Engineer: What is the target, and where does the binder sit?

Analyst: It is an SH3b domain-containing protein from Pseudomonadota, possibly just one domain of it. The site spans strands and loops, with a largely nonpolar patch beside a group of charged residues. All structures here are models, so every effect on binding is a prediction rather than a measurement.

Engineer: The target sequence is MWQRTAILILGMMAALPAAALDYQSVIEAAVLYDTPSRQGTPLYAIARGTPVETVVALDAWVKVRDSTGDLAWIEKRLLSEKRMVIVSADRATVRAQPYDAAPIVFEAERDVLLELAGPGPIGWAKVRHRDGRQGYIKALQVWGN

The starting design, a 67-residue minibinder, is MSKEDEKALIDPSDLLELVEIYKEYNKKYDEDNIEFNRLMRKIKYSKNPEEFRKGIDELKEYIKELE

A model of the two together, with the target as the first chain:
């Protein structure tokens, strides 16, 4: 983002991403493809609940960006508006209140999926674990917020 | 080329099999399973197709034990 800001100073940027920054999540495990077709090359597997950023939407296919920055195509029917985040730090701490000294509710390793349950103060997000526990996580420790 | 070219070296049939395993697991188990997640991470970070295949075989063996 920051590297491309200079182009917009001289005119409009090549659009702040071609699509709106819409986060969606995967409703069931799937293979992602290099083209919007099941006849395309399978690139990788994605888990149920994984957050993705939508980049291009066609009738039945969506080009998405995952937490590593990889781009691939997924069938639109496999996406949901449910907001999820993925732990991007090696280990993240979910706390009872949004400040560093607050009691720890739980910890989560990289790739753990959490429901985005609401906003927090700047730098924090409210998340919910599948088992019902919830709390505040540093925004920098997750992707998809 | 790119990371996508490295990933494309994985046998497509293994990738499809992994997805089917994941889908079947999700139908039976709605909770996080620490061992399942550990095995999935091992597969995700495999360095070559051989490790990827071994990870899938290990995952299948674990799932049989849950029966």
């Amino acid at each position: 983002m920051w590297q491309r800001t200079a182009i917009l100073i001289l005119g409009m940027m090549a659009a702040l991403p071609a699509a709106a920054l819409d986060y969606q999540s995967v409703i069931e495990a799937a293979v992602l493809y290099d083209t919007p077709s099941r006849q395309g090359t399978p690139l990788y597997a994605i888990a149920r609940g994984t957050p993705v950023e939508t980049v291009v939407a066609l009738d039945a296919w969506v080009k998405v960006r995952d937490s590593t920055g990889d781009l691939a195509w997924i069938e639109k029917r496999l996406l949901s508006e449910k907001r999820m985040v993925i732990v991007s730090a090696d280990r993240a701490t979910v706390r009872a209140q949004p400040y560093d000294a607050a009691p720890i509710v739980f910890e989560a390793e990289r790739d753990v999926l959490l429901e985005l349950a609401g906003p927090g103060p700047i730098g924090w997000a409210k998340v919910r674990h599948r088992d019902g526990r919830q709390g505040y996580i540093k925004a920098l420790q997750v992707w998809g917020n | 080329m790119s990371k996508e070219d490295e990933k494309a070296l994985i046998d497509p049939s293994d990738l499809l099999e992994l997805v089917e395993i994941y889908k079947e697991y999700n139908k039976k188990y709605d909770e996080d399973n620490i061992e399942f997640n550990r095995l999935m991470r091992k597969i995700k970070y495999s360095k070559n197709p051989e490790e990827f295949r071994k990870g899938i075989d290990e995952l299948k063996e674990y799932i049989k034990e849950l029966e």

How do they meet?

Analyst: The binder's helix 2 lies across target A29 to V31 and P42 to R48. The following loop reaches target H129 and R130, and helix 3 meets target E109 and D111. Each variant changes the parent, meaning the best binder so far.

Engineer: Binder Y22, in helix 2, rests on target A29 and A47. Is Y22→F predicted to be neutral for binding?

Analyst: Yes, neutral, so the parent stays. Phenylalanine keeps both contacts and adds target I46, suggesting that the hydroxyl contributes little.

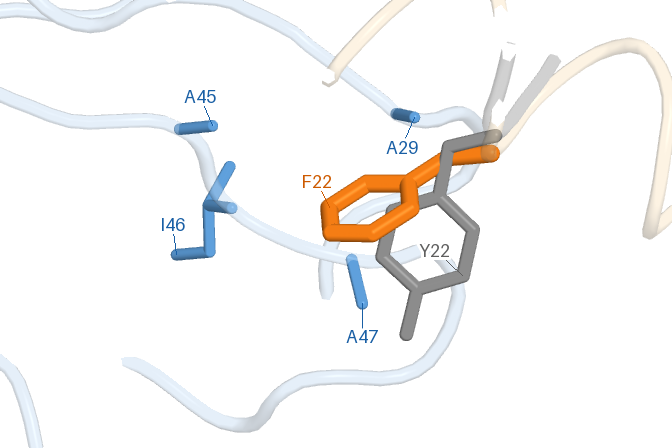
Y22→F with target A29, A45, I46 and A47; close-ups show the old side chain in gray, the new in orange and target residues in blue. Each close-up shows one of several predicted models, with close polar atoms joined by dashes; the text goes by what most predictions agree on, which may be fewer bonds.

Engineer: Binder E4, in helix 1, has no lasting target contact, while R41, in helix 3, forms a salt bridge with target E109. Claim: E4→D with R41→Y is a better predicted binder. Agree or disagree?

Analyst: Disagree; it ranks worse. Binder D4 stays uninvolved, and Y41 only grazes target R110 and D111. Losing the charge pair is the likelier cause, though the replacements come together.

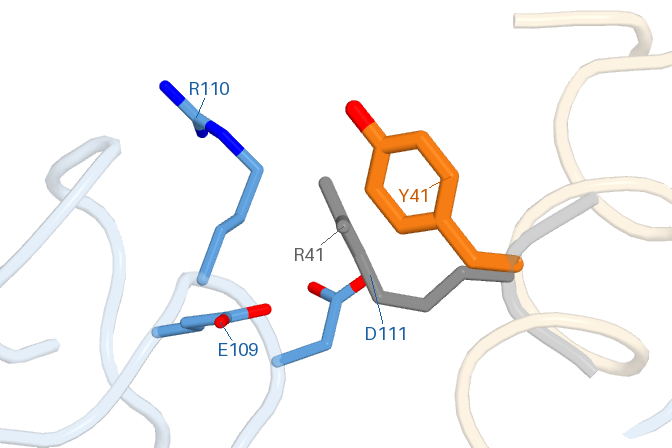
R41→Y with target E109, R110 and D111.

Engineer: Binder N26, in helix 2, lies against target R48. How does predicted binding shift, if at all, with N26→D?

Analyst: It shifts sharply upward, and this variant becomes the parent. Aspartate keeps the packing and adds a salt bridge to target R48. It is about the size of asparagine, so the complementary charge probably explains the gain.

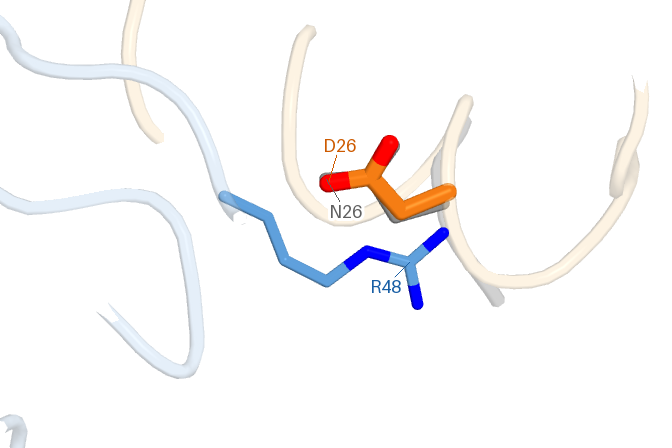
N26→D with target R48.

Engineer: Binder L15, in helix 2, sits on target P42, L43 and Y44. Label L15→Y a predicted gain, loss or neutral.

Analyst: Loss. Tyrosine adds target V31 and a hydrogen bond to the target L43 backbone, but binder V19 leaves target A45 and binder R41 loses its salt bridge. The larger ring may unseat the binder.

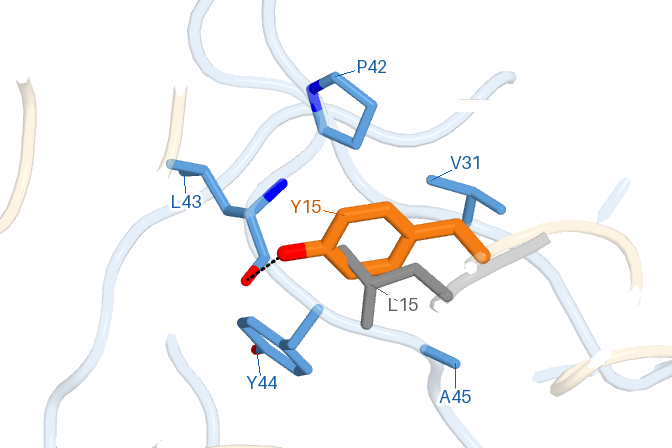
L15→Y with target V31, P42, L43, Y44 and A45.

Engineer: Binder K23, in helix 2, touches target A29 and pairs with E28; binder K44, in helix 3, pairs with target D111. Would K23→Q with K44→E improve predicted binding?

Analyst: Probably not; it looks far worse. Binder Q23 hydrogen-bonds to the target A29 backbone, while E44 finds no stable partner. Both salt bridges vanish, and the glutamate may be repelled by target D111, but their shares can't be separated.

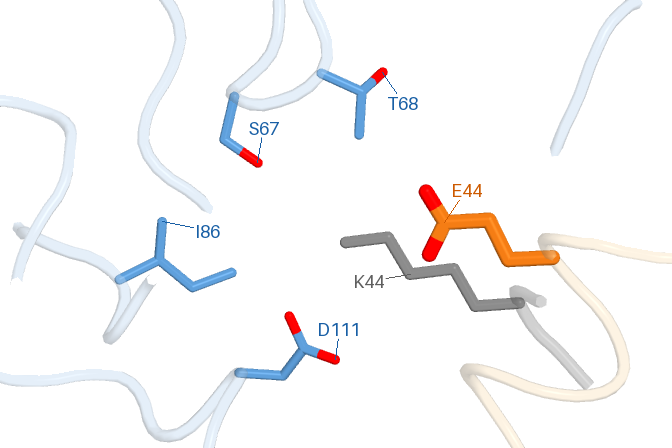
K44→E with target S67, T68, I86 and D111.

Engineer: Binder D26 holds its salt bridge with target R48. Is D26→S neutral in the predictions?

Analyst: No, it's strongly detrimental. Serine, short and uncharged, keeps no consistent target contact, which supports the value of that charge pair.

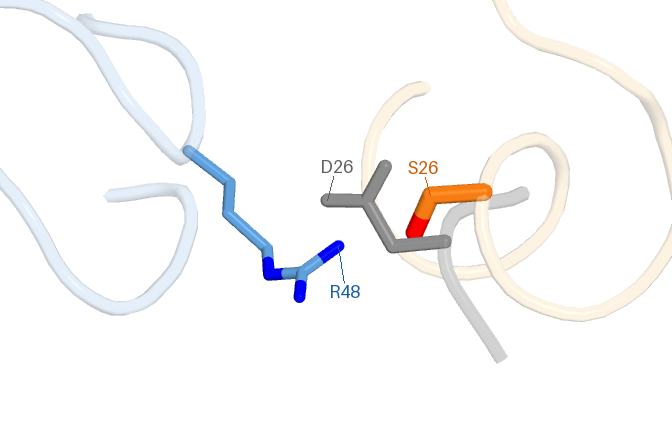
D26→S with target R48.

Engineer: Binder V19, in helix 2, nestles against target A29, A30, V31 and A45, and loop residue D30 pairs with target R130. Claim: V19→W with D30→K is predicted to bind better. Agree?

Analyst: Disagree; it ranks far worse, and the binder can't be placed reliably. Tryptophan could crowd the patch and lysine could repel target R130, but neither idea can be checked against contacts.

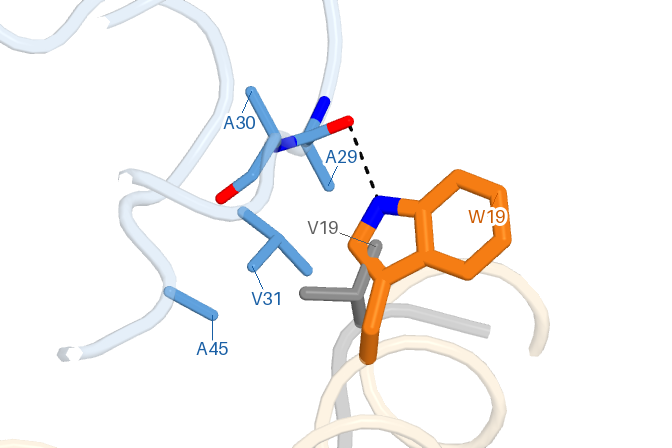
V19→W with target A29, A30, V31 and A45.

Engineer: Binder L15 covers target P42 to Y44, and V19 covers target A29 to V31 and A45. Which way does modeled binding move with L15→I and V19→A?

Analyst: Upward, making this the parent, with D26 retained. Isoleucine keeps leucine's partners, while alanine only brushes valine's. Binder L16 now reaches target P42, and binder Y22 reaches target A45. Less bulk may let the helix settle more closely, though neither replacement can be credited alone.

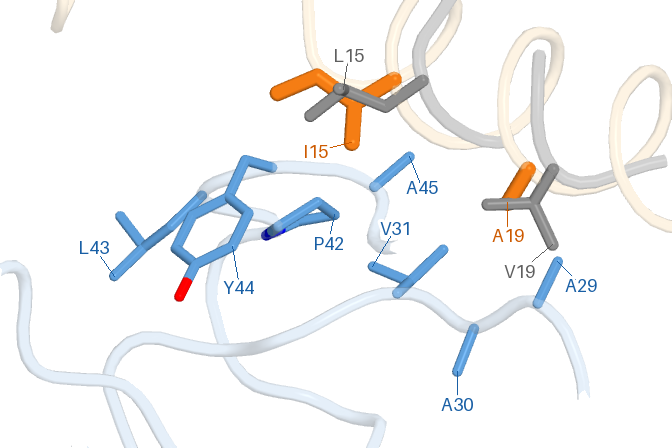
L15→I and V19→A with target A29, A30, V31, P42, L43, Y44 and A45.

Engineer: Binder Y22 lies on target A29 and A45. Loop residue D32 hydrogen-bonds to target H129 and leans on it and R130. Is Y22→N with D32→N a predicted gain, loss or neutral?

Analyst: A large loss. Binder N22 trades ring packing for a hydrogen bond to the target I46 backbone, and N32 merely skims target V112 and H129. Helix 3's salt bridges also switch partners. Either replacement could be responsible.

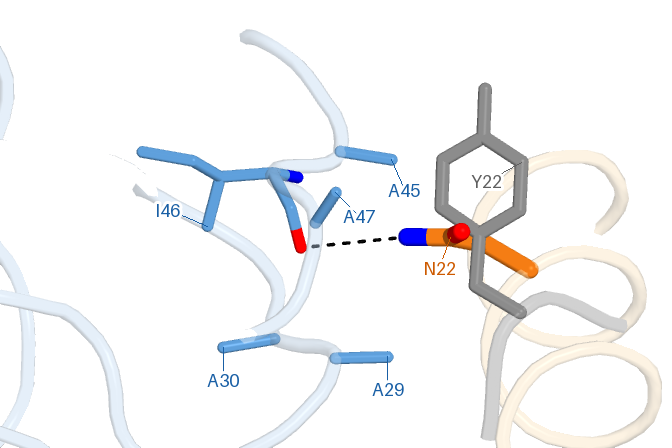
Y22→N with target A29, A30, A45, I46 and A47.

Engineer: Binder K23 touches target A29, and binder D30 now just grazes target R130. Would K23→A with D30→Q make a better binder in the models?

Analyst: Probably not; it looks worse. Binder A23 hardly reaches target A29, and Q30 makes a backbone hydrogen bond with target R130. Binder R41 also loses its salt bridge, so the new bond may not cover what is given up.

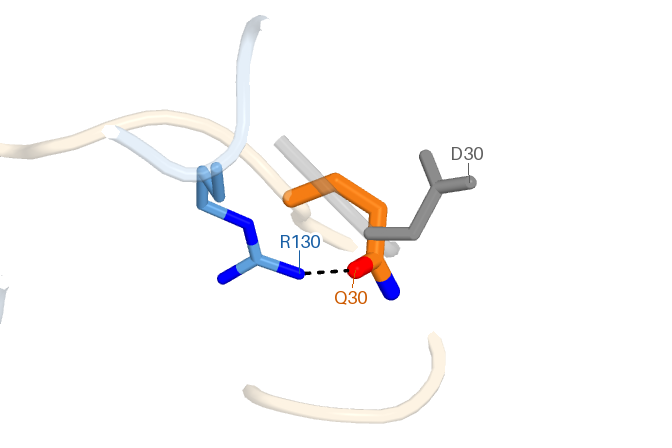
D30→Q with target R130.

Engineer: Again from binder K23 against target A29, is K23→E alone expected to be neutral?

Analyst: No, it's highly detrimental, despite a hydrogen bond to the target A29 backbone. Glutamate puts negative charge near target E28, so repulsion is plausible. Every variant lacking this lysine has fared worse, and this one isolates the position.

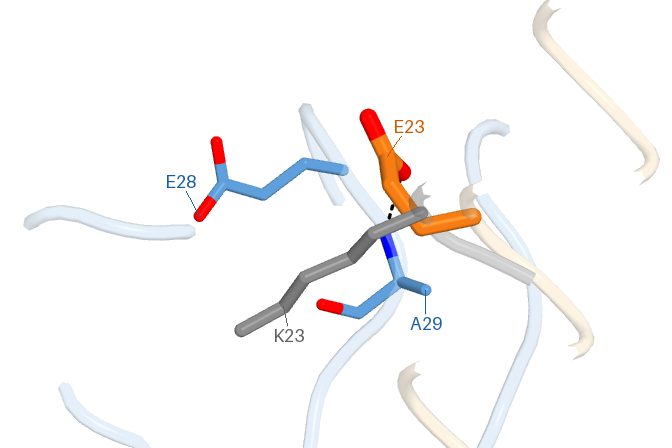
K23→E with target E28 and A29.

Engineer: Binder Y29, in the loop, lightly touches target R48. Claim: Y29→G improves predicted binding. Agree?

Analyst: Disagree; it ranks worse. Glycine has no persistent contact, and binder D32 stops packing against target H129 and R130. Tyrosine may help shape the loop, which glycine would loosen.

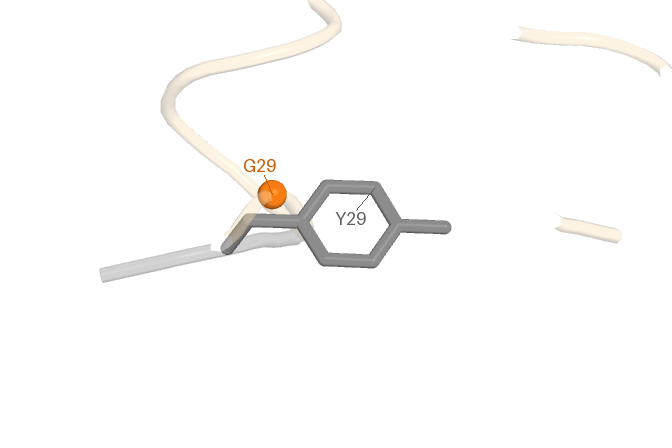
Y29→G, with no target residue near enough to be drawn.

Engineer: Binder E31, also in the loop, brushes target R130. Does predicted binding shift with E31→D?

Analyst: It doesn't shift appreciably, so the parent stays. A backbone hydrogen bond to target R130 appears, but the charge is unchanged, and side-chain length seems to matter little here.

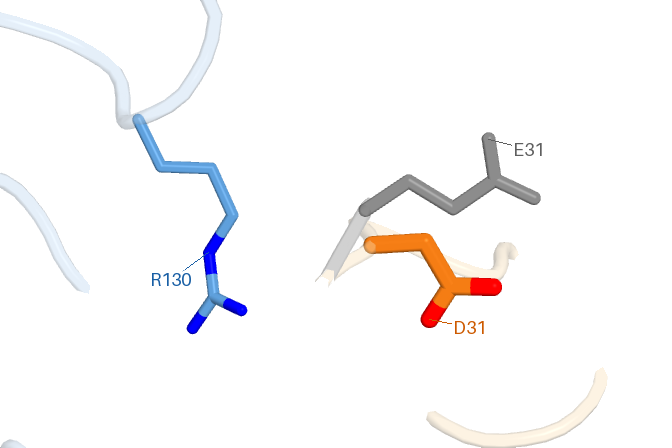
E31→D with target R130.

Engineer: Binder A19 sits lightly over target A29, A30, V31 and A45. How would you label A19→E: predicted gain, loss or neutral?

Analyst: Loss. Glutamate presses against target A30 and V31, but probably pays for bringing a longer, charged side chain onto a nonpolar surface.

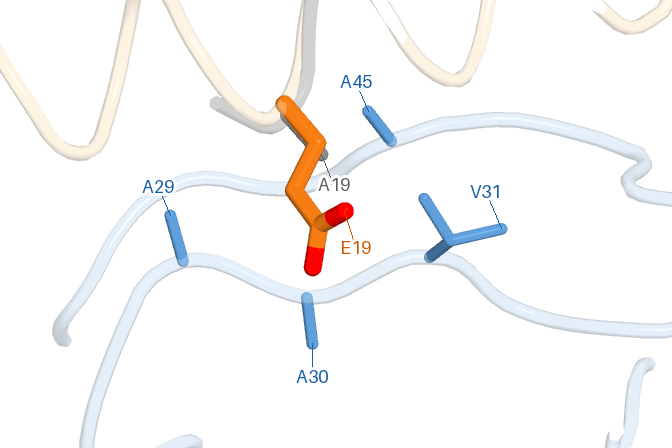
A19→E with target A29, A30, V31 and A45.

Engineer: Binder Y29 grazes target R48, and E65, in helix 4, has no regular target contact. Would Y29→G with E65→S be expected to help?

Analyst: Probably not; it looks worse. Neither new residue engages the target. Binder E31 gains a salt bridge with target R48, while binder D32 slips off target R130. Y29→G also loses alone, so serine offers no evident rescue.

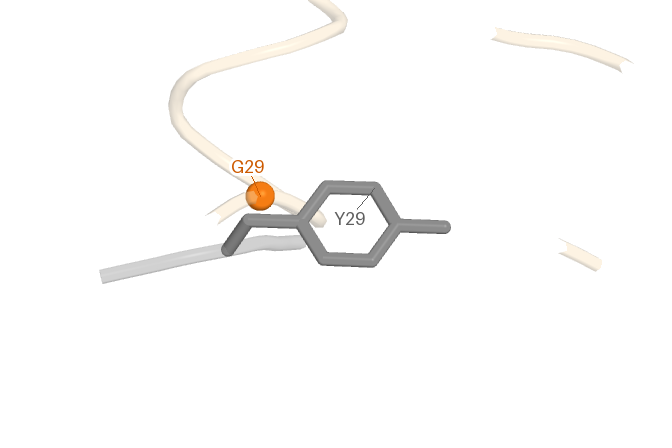
Y29→G from the paired variant, with no target residue close enough to show.

Engineer: Binder D26 still pairs with target R48. Is D26→G a neutral change for modeled binding?

Analyst: No, it's detrimental. Glycine scarcely meets target R48, and a new salt bridge between binder E31 and target R130 apparently doesn't compensate. The contacts don't explain why this drop is milder than serine's against the earlier parent.

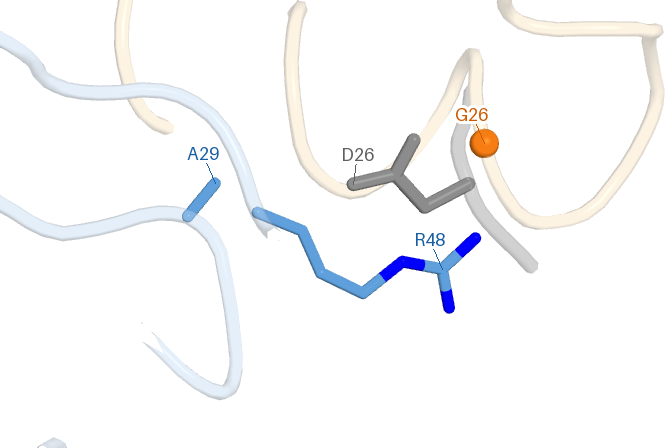
D26→G with target A29 and R48.

Engineer: Binder L16, in helix 2, contacts target V31 and P42, while binder D32 engages target H129 and R130. Claim: L16→F with D32→N is predicted to bind better. Agree?

Analyst: Disagree; it ranks worse. Phenylalanine adds target Y33, but asparagine loses the hydrogen bond to target H129, and binder Y45 stops packing on target R110 and D111. Both variants carrying D32→N lose, which casts suspicion on it without isolating it.

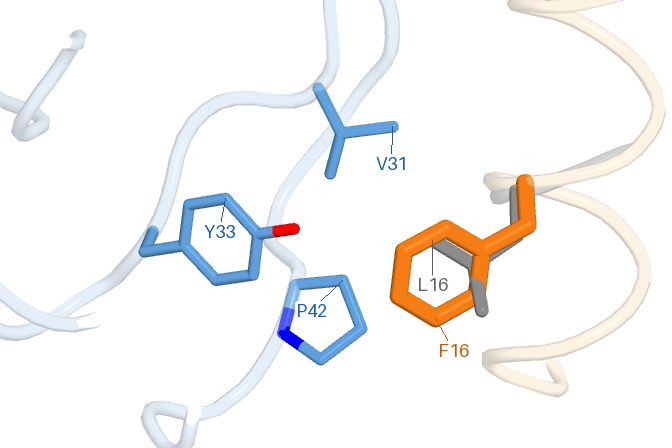
L16→F with target V31, Y33 and P42.

Engineer: Binder I15 rests on target P42, L43 and Y44, and D26 pairs with target R48. How does predicted binding respond to I15→M with D26→K?

Analyst: It shifts far downward, with no dependable placement of the binder. Lysine facing target R48 is the likelier problem, given the other results at that position. Methionine's own effect is unknown.

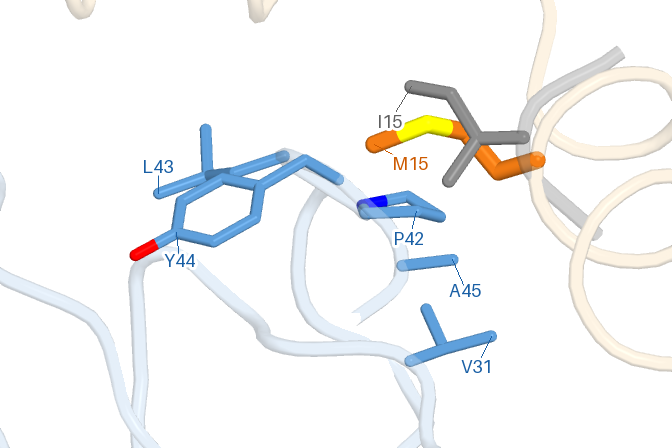
I15→M with target V31, P42, L43, Y44 and A45.

Engineer: Binder R41 pairs with target E109, hydrogen-bonds to the target R110 backbone and lies against target D111. Is R41→G a predicted gain, loss or neutral?

Analyst: Loss. Glycine gives up all of those contacts and may also weaken helix 3. Together with the tyrosine variant, this suggests that the site favors a long, positive side chain.

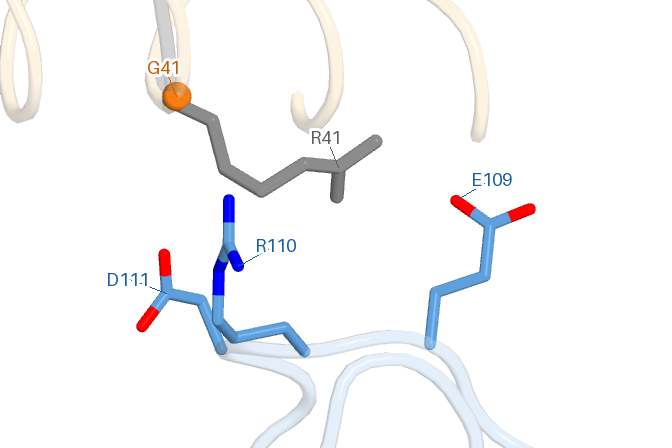
R41→G with target E109, R110 and D111.

Engineer: Which design comes out best overall?

Analyst: The one carrying N26→D, L15→I and V19→A. It is predicted to bind far better than the start, and its interface is modeled with confidence.

Its sequence is MSKEDEKALIDPSDILELAEIYKEYDKKYDEDNIEFNRLMRKIKYSKNPEEFRKGIDELKEYIKELE

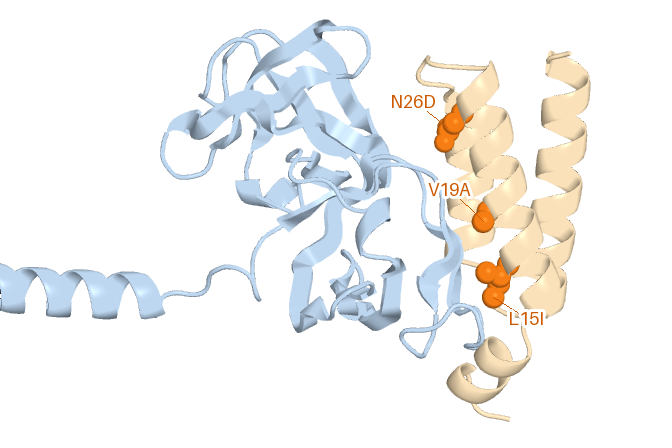
The whole final complex, with the target pale blue, the binder pale orange and side chains that differ from the start as orange spheres.

Engineer: What does this target want from a binder?

Analyst: The predictions favor modest nonpolar side chains along helix 2: binder I15 on target P42 to Y44, paired with a small A19, and supported by P12, L16 and L18. Binder position 22 suits an aromatic ring, with or without its hydroxyl.

Around that patch, they favor matched charges, most clearly binder D26 against target R48. They also favor binder K23 near target E28 and A29, R41 at target E109, and probably K44 at target D111, where binder Y45 adds a hydrogen bond. In the loop, they favor keeping Y29 and probably D32, which meets target H129 and R130.

They argue against extra bulk at binder positions 15 and 19, charge on the nonpolar patch, like charges facing each other, and glycine at binder positions 26, 29 or 41. An added hydrogen bond is not enough reason to give up a charge pair or well-fitted packing.